Scientist: The target is a MazF family transcriptional regulator from Pseudonocardiales: MRRGEVWRYRSVIEREGRSPLRLILSADSLIASSSVPTVYGAHFADTDPQSLVAVRVGEFGWANLVEIDRPLRSRLIERVGEATTVEMEQIDNALRATFEL

The starting binder is this nanobody, numbered sequentially: QVQLVESGGGSVQAGGSLRLSCAASGNTSSIVAMGWFRQGPGKEREGVASIALGYGLAYYTDSVKGRFTISQDNAKNTIYLQMNSLKPEDTAMYFCAGNTDLVRVWRNPGEWDYWGRGTQVTVSS

Modelled complex:
Amino acid sequence: MRRGEVWRYRSVIEREGRSPLRLILSADSLIASSSVPTVYGAHFADTDPQSLVAVRVGEFGWANLVEIDRPLRSRLIERVGEATTVEMEQIDNALRATFEL
Amino acid sequence: QVQLVESGGGSVQAGGSLRLSCAASGNTSSIVAMGWFRQGPGKEREGVASIALGYGLAYYTDSVKGRFTISQDNAKNTIYLQMNSLKPEDTAMYFCAGNTDLVRVWRNPGEWDYWGRGTQVTVSS
């Protein structure tokens, strides 16, 4: 698991119409830490939110940077892909905008 | 008390280029996004491009991708629209808009807080 990868999340409660995907946002050093059981992930939208903090990532949909959660690693069950370098540059800028950094 | 002033409109032949500018003045500290809309004859106002100020996040409607570029100056009070490979269907009144929100639907004119008076762009075949 690395920053910028797209993983399938298994929720405790099924939600209709919600993408099960997460874009991994945690730094690689935090992902590698055995003492941290969670990572930060952004939710995907299946339709374009047309927000300035939602970023298209390949065919996975739109990573929505106002919808960040902290999934347990054990619930991230399958790597389905990764964002490109250009897409991650846009994600980083959307994160900075979302947190006013 | 925000004022948006567009400039750089005019007439060009198809395939030509124009650069639009929009200067924001007054009480601009709450403006977090700026953008360009256009309205052709008998058409509704449509979103063209937008930018999150200070972060370089730029968004485009599909019909202008690869031809138009939105940018801002270092002071964040002025945005530009570089329009290349212009087509007759790009003929419209172009409006600058300002927004206090990054999450609203950027293509929807009703979601924007401040408006300029517009500048005419005419592209002849």

Colleague: All structures and binding outcomes here are computed predictions, not laboratory measurements.

Scientist: The first round is Y55G, in the binder's CDR2. Tyr55 lies against target Arg96 and Ala97, and its backbone hydrogen-bonds to Asn93. What happens?

Colleague: The variant is predicted to bind far worse, so the starting design remains our template. No reliable pose emerges, but the ring probably helps seat CDR2 on that target helix.

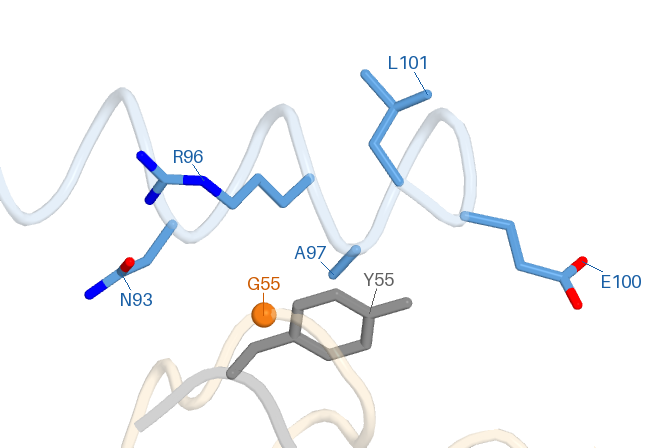
Y55G beside target Asn93, Arg96 and Ala97, with the old side chain gray, the new residue orange and target residues blue. Here and below, any dashes link polar atoms that lie close in one sampled model; the text follows the consensus of the predictions, so the two can differ.

Scientist: What about V105K in CDR3, where valine rests against target Gln50?

Colleague: That is predicted to improve binding greatly, and it becomes the template. Lysine also rests against Gln50, so the contacts don't explain the gain.

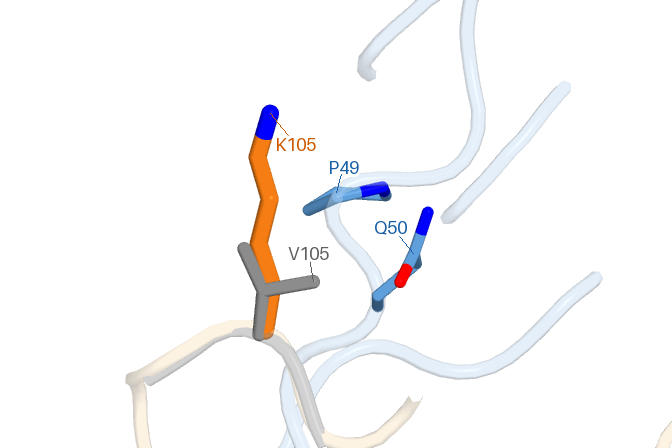
V105K with target Pro49 and Gln50.

Scientist: Next is G56N+V103N. Gly56 has no consistent contact, and Val103 only grazes target Ser51, Val53 and Val66.

Colleague: The pair is predicted to improve binding, and both are kept. The binder gains hydrogen bonds from the Asn56 backbone to target Asn93, from Asn103 to target Ser51, and from the Ala58 backbone to target Gln90. These may secure both CDRs, though this round cannot separate the substitutions.

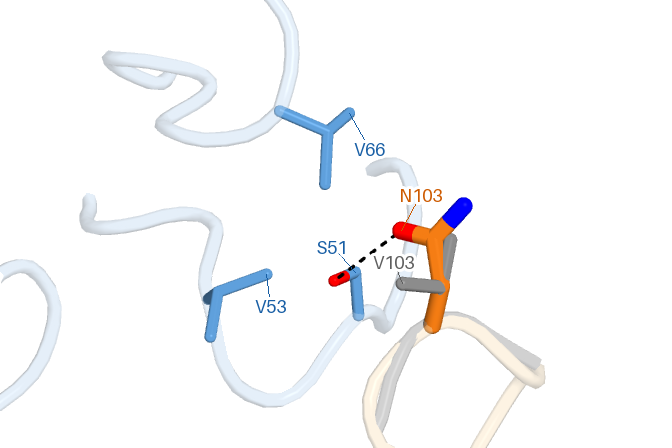
V103N with target Ser51, Val53 and Val66.

Scientist: And I51R? This CDR2 isoleucine just brushes target Leu52.

Colleague: It is predicted to bind better, so arginine joins the template. It too only brushes Leu52, and binder Tyr55 loses its backbone bond to target Asn93, leaving no evident reason for the gain.

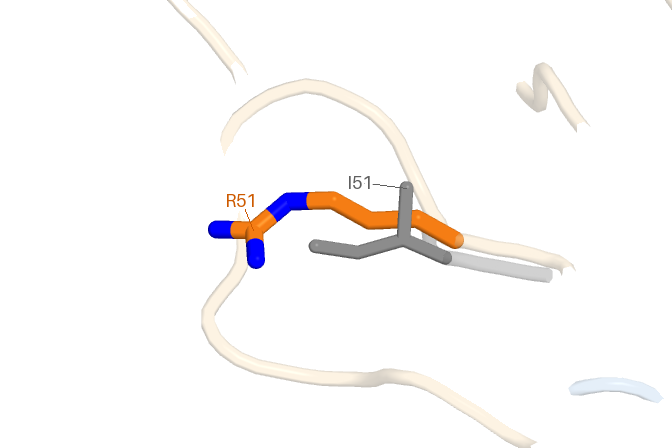
I51R, with no target residue near enough to draw.

Scientist: Beside it, binder Ser50 also skims target Leu52. What does S50A do?

Colleague: Predicted binding is about the same, and the template keeps serine. Alanine makes the same marginal contact, suggesting the hydroxyl contributes little.

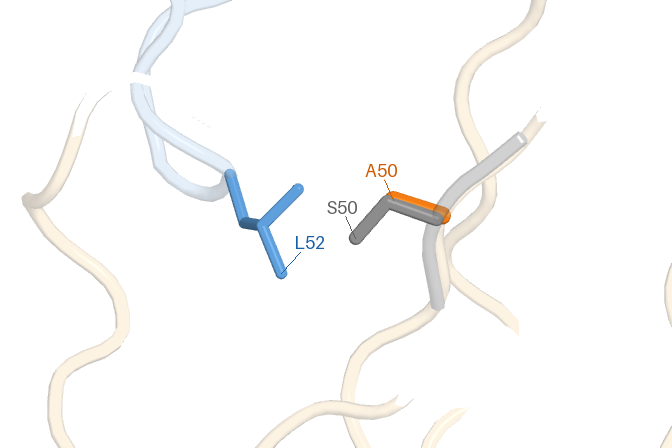
S50A with target Leu52.

Scientist: How about Y59M? Tyr59 leans on target Leu52 and hydrogen-bonds to the backbone of Leu52 and Ala54.

Colleague: That is predicted to impair binding, so tyrosine stays. Methionine still meets Leu52 but makes neither hydrogen bond, a likely cost of losing the hydroxyl. Binder Leu57 and Ala58 also let go of target Gln90, and Leu57 picks up target Leu52 as binder Trp106 loses it.

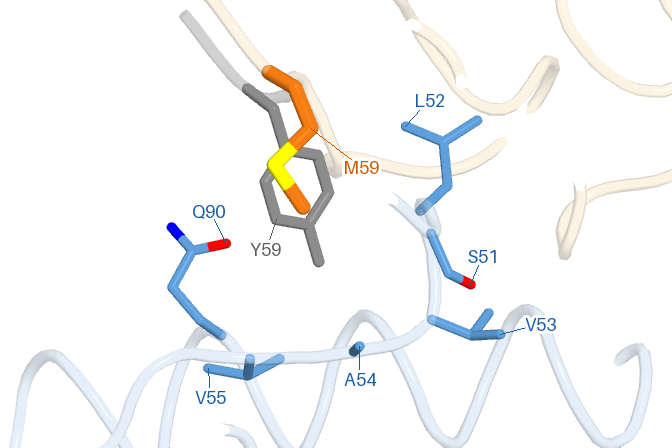
Y59M with target Leu52, Ala54 and Gln90.

Scientist: R104K changes a CDR3 arginine that scarcely reaches target Gln50 and Ser51. How does it fare?

Colleague: Predicted binding is essentially unchanged, and the template stands. Lysine keeps the positive charge and is equally peripheral, which may be why either serves.

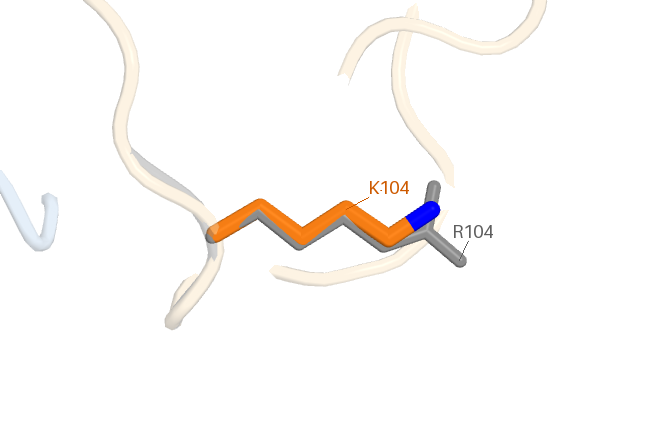
R104K, with no target residue within drawing range.

Scientist: What of L102A? Leu102 nestles against target Leu52, Val53 and Ala97, while its backbone hydrogen-bonds to Ser51 and Leu52.

Colleague: It is predicted to bind much worse, so leucine stays. Alanine preserves the backbone bonds and the Leu52 contact but misses Val53 and Ala97, and binder Trp106 comes off target Leu52. Leucine's hydrophobic bulk probably fills the space between the target's loop and helix, which a methyl group cannot span.

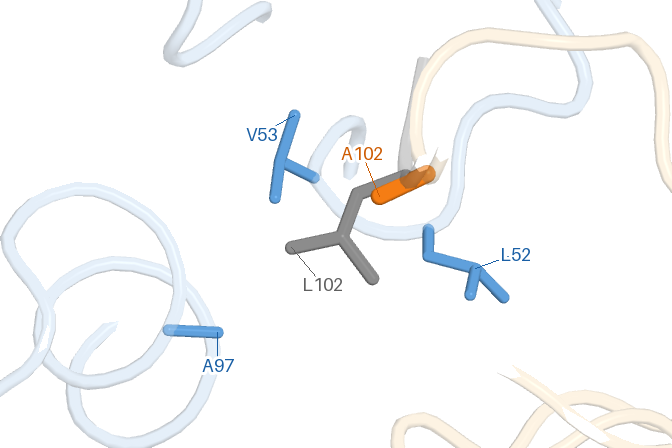
L102A with target Leu52, Val53 and Ala97.

Scientist: Now R51G+Y55N. In the template, Arg51 grazes target Leu52, and Tyr55 lies on target Arg96 and Ala97.

Colleague: Together they are predicted to impair binding severely, and neither is kept. Gly51 remains marginal, while Asn55 trades Arg96 and Ala97 for target Asn93, touching it and bonding to its backbone. Binder Asn56 and Arg107 lose their backbone bonds to target Asn93 and Gln50, respectively. Losing the ring plausibly hurts, as with Y55G, but removing arginine may contribute.

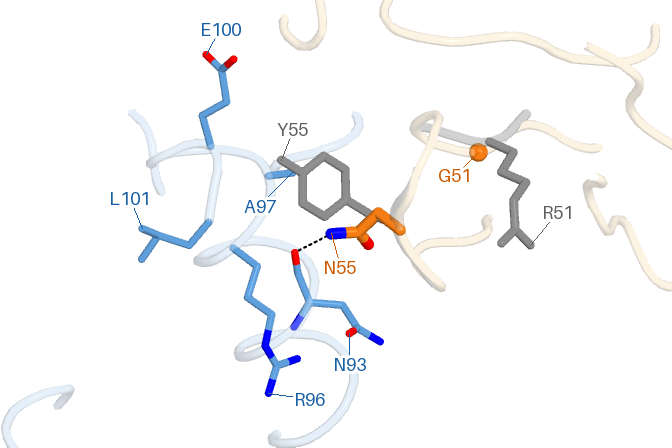
R51G+Y55N with target Asn93, Arg96 and Ala97.

Scientist: And R107G? Arg107 forms a salt bridge with target Asp48, rests on Gln50 and bonds to it through its own backbone.

Colleague: The variant is predicted to bind worse, so arginine remains. Glycine retains only a faint touch on Gln50. The lost charge pairing and backbone bond probably loosen CDR3's hold on this target loop.

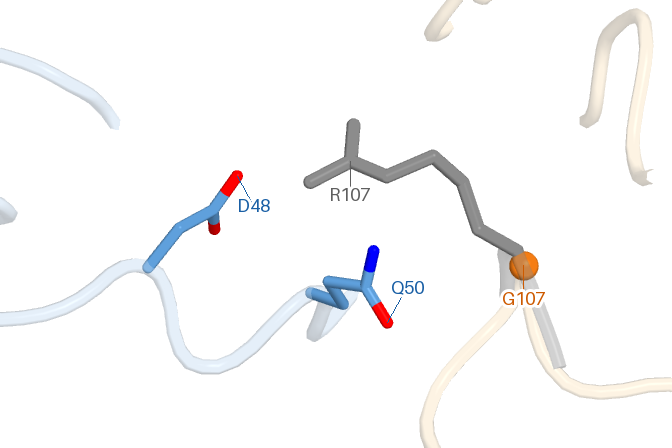
R107G with target Asp48 and Gln50.

Scientist: N103V restores the starting residue. Asn103 currently hydrogen-bonds to target Ser51 and contacts Val66. What follows?

Colleague: Predicted binding holds about level, and the template keeps asparagine. Valine only grazes target Ser51, Val53 and Val66, so the hydrogen bond seems dispensable. That points toward G56N as the source of the earlier paired gain.

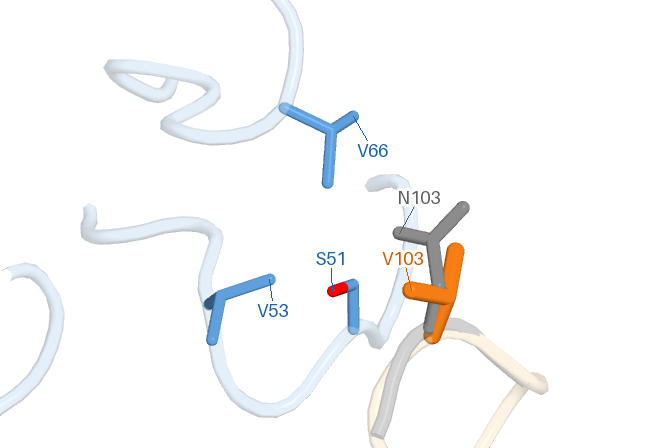
N103V with target Ser51, Val53 and Val66.

Scientist: What about Y55D+W106N? Tyr55 covers target Arg96 and Ala97. Trp106 sits against target Gln50 and Leu52, sharing a backbone-to-backbone hydrogen bond with Gln50.

Colleague: This pair is predicted to bind far worse and is dropped. Asp55 touches only Ala97, and Asn106 keeps only the backbone bond. Binder Leu57 and Ala58 leave target Gln90, Leu57 meets target Leu52, and binder Tyr59 loses its bond to Leu52. Small polar side chains likely cannot replace broad aromatic surfaces here, though each substitution's share is unknown.

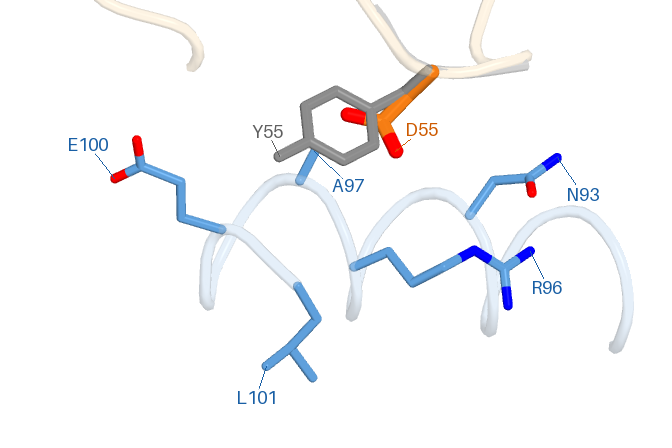
Y55D with target Asn93, Arg96 and Ala97.

Scientist: Then N103G, again replacing the asparagine that meets target Ser51 and Val66?

Colleague: It is predicted to impair binding sharply, so asparagine stays. Glycine hardly reaches Ser51, and binder Arg107 loses its backbone bond to target Gln50. Since valine is tolerated, the position probably needs some side chain to fill space or restrain CDR3, whether polar or not.

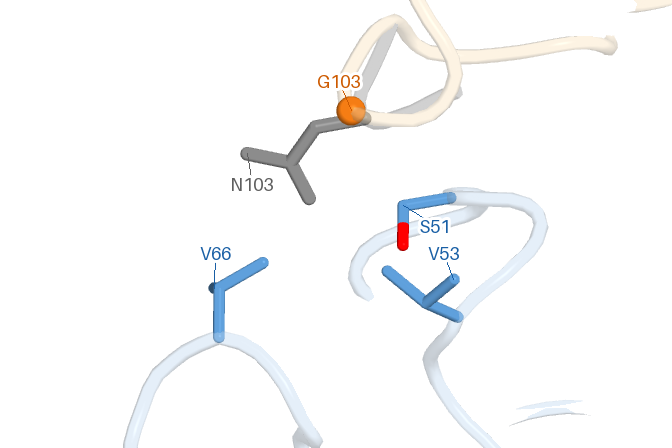
N103G with target Ser51, Val53 and Val66.

Scientist: How does Y59Q fare? It puts an amide where tyrosine contacts target Leu52 and bonds to the backbone of Leu52 and Ala54.

Colleague: It is predicted to bind worse, leaving the template unchanged. Glutamine touches Leu52 but forms neither bond. Binder Leu57 and Ala58 again lose target Gln90, and binder Trp106 loses target Leu52. Taken with methionine, this suggests that flexible chains cannot replace a rigid ring holding a hydroxyl in place.

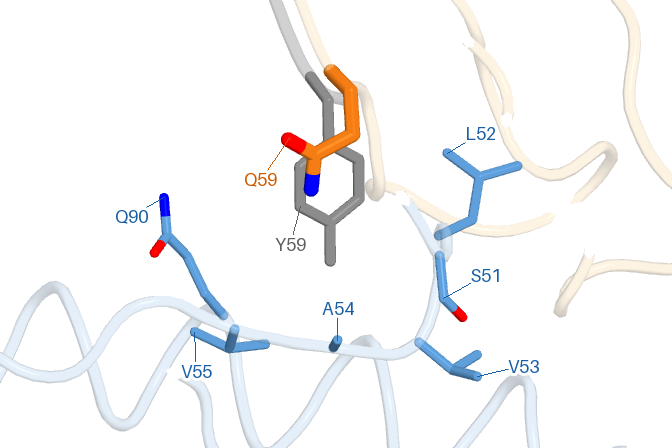
Y59Q with target Leu52, Ala54 and Gln90.

Scientist: And L57K? Leu57 lies along the target helix at Gln90, Asn93 and Ala94.

Colleague: That substitution is predicted to impair binding greatly and is not kept. Lysine contacts only Ala94, while binder Ala58 and Arg107 lose their backbone bonds to target Gln90 and Gln50, respectively. A branched hydrophobic side chain probably fits this surface better than a long charged one that is costly to bury.

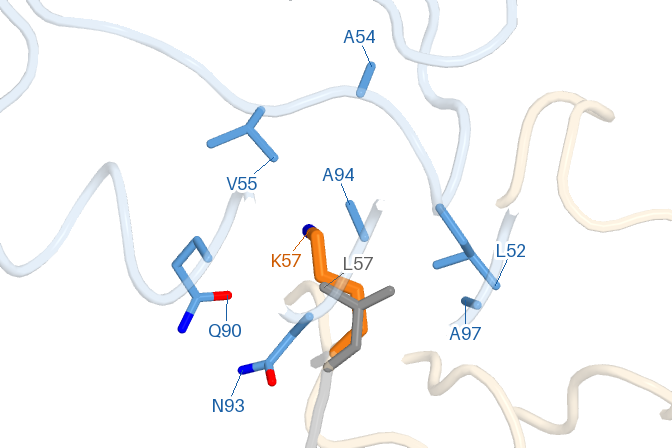
L57K with target Gln90, Asn93 and Ala94.

Scientist: N56G restores the starting glycine where the Asn56 backbone bonds to target Asn93. What happens?

Colleague: It is predicted to bind much worse, so asparagine remains. Glycine only skims target Asn93 and Ala97. Binder Tyr55 exchanges target Ala97 for Leu101, binder Leu57 loses target Ala94, and binder Ala58 loses its bond to target Gln90. Because asparagine bonds through its backbone, its advantage probably lies in shaping CDR2, which glycine leaves more flexible.

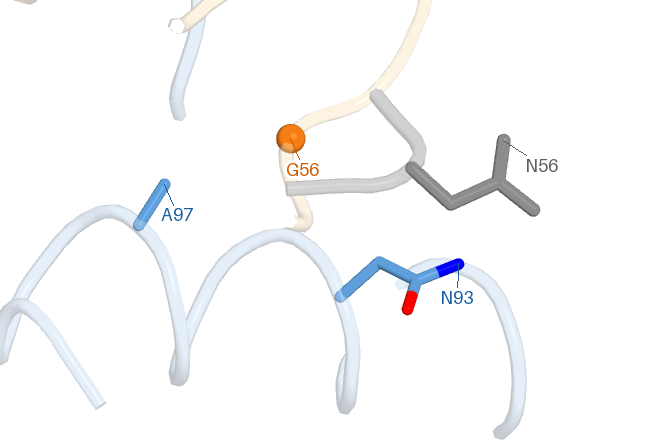
N56G with target Asn93 and Ala97, the old binder overlaid on the new pose.

Scientist: Which design comes out best overall?

Colleague: The template carrying I51R+G56N+V103N+V105K has a confidently modelled interface and is predicted to bind far better than the start: QVQLVESGGGSVQAGGSLRLSCAASGNTSSIVAMGWFRQGPGKEREGVASRALGYNLAYYTDSVKGRFTISQDNAKNTIYLQMNSLKPEDTAMYFCAGNTDLNRKWRNPGEWDYWGRGTQVTVSS

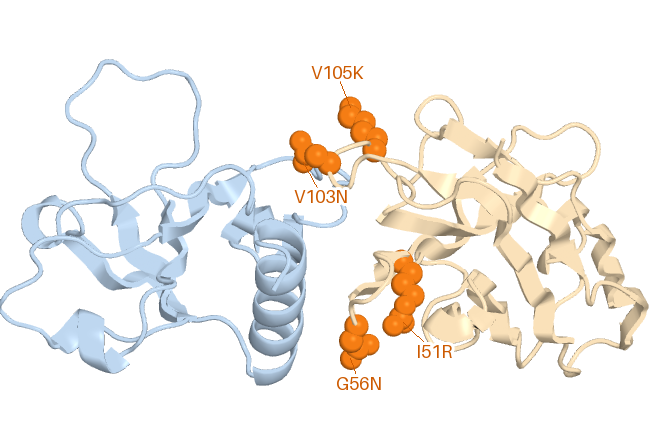
The final complex, with the target pale blue, the binder pale orange and side chains differing from the start as orange spheres.

Scientist: So what does this target want from a binder?

Colleague: The predictions favor gripping two target surfaces, the helix from Gln90 to Ala97 and the stretch from Asp48 to Ala54. Against the helix, they favor the binder's aromatic Tyr55 and hydrophobic Leu57, with Asn56 and Ala58 supplying backbone hydrogen bonds. Along the other stretch, they favor binder Tyr59 for bonding to the target backbone, bulky Leu102 for bridging to the helix, and positive Arg107 opposite target Asp48. Binder Trp106 probably helps too, though it is never changed alone.

The binder's Arg51 and Lys105 are favored for reasons the contacts leave open, while its positions 50 and 104 tolerate conservative substitutions and 103 accepts asparagine or valine. The predictions argue against glycine at binder positions 55, 56, 103 or 107, lysine at 57, flexible replacements for Tyr59, and shrinking Leu102.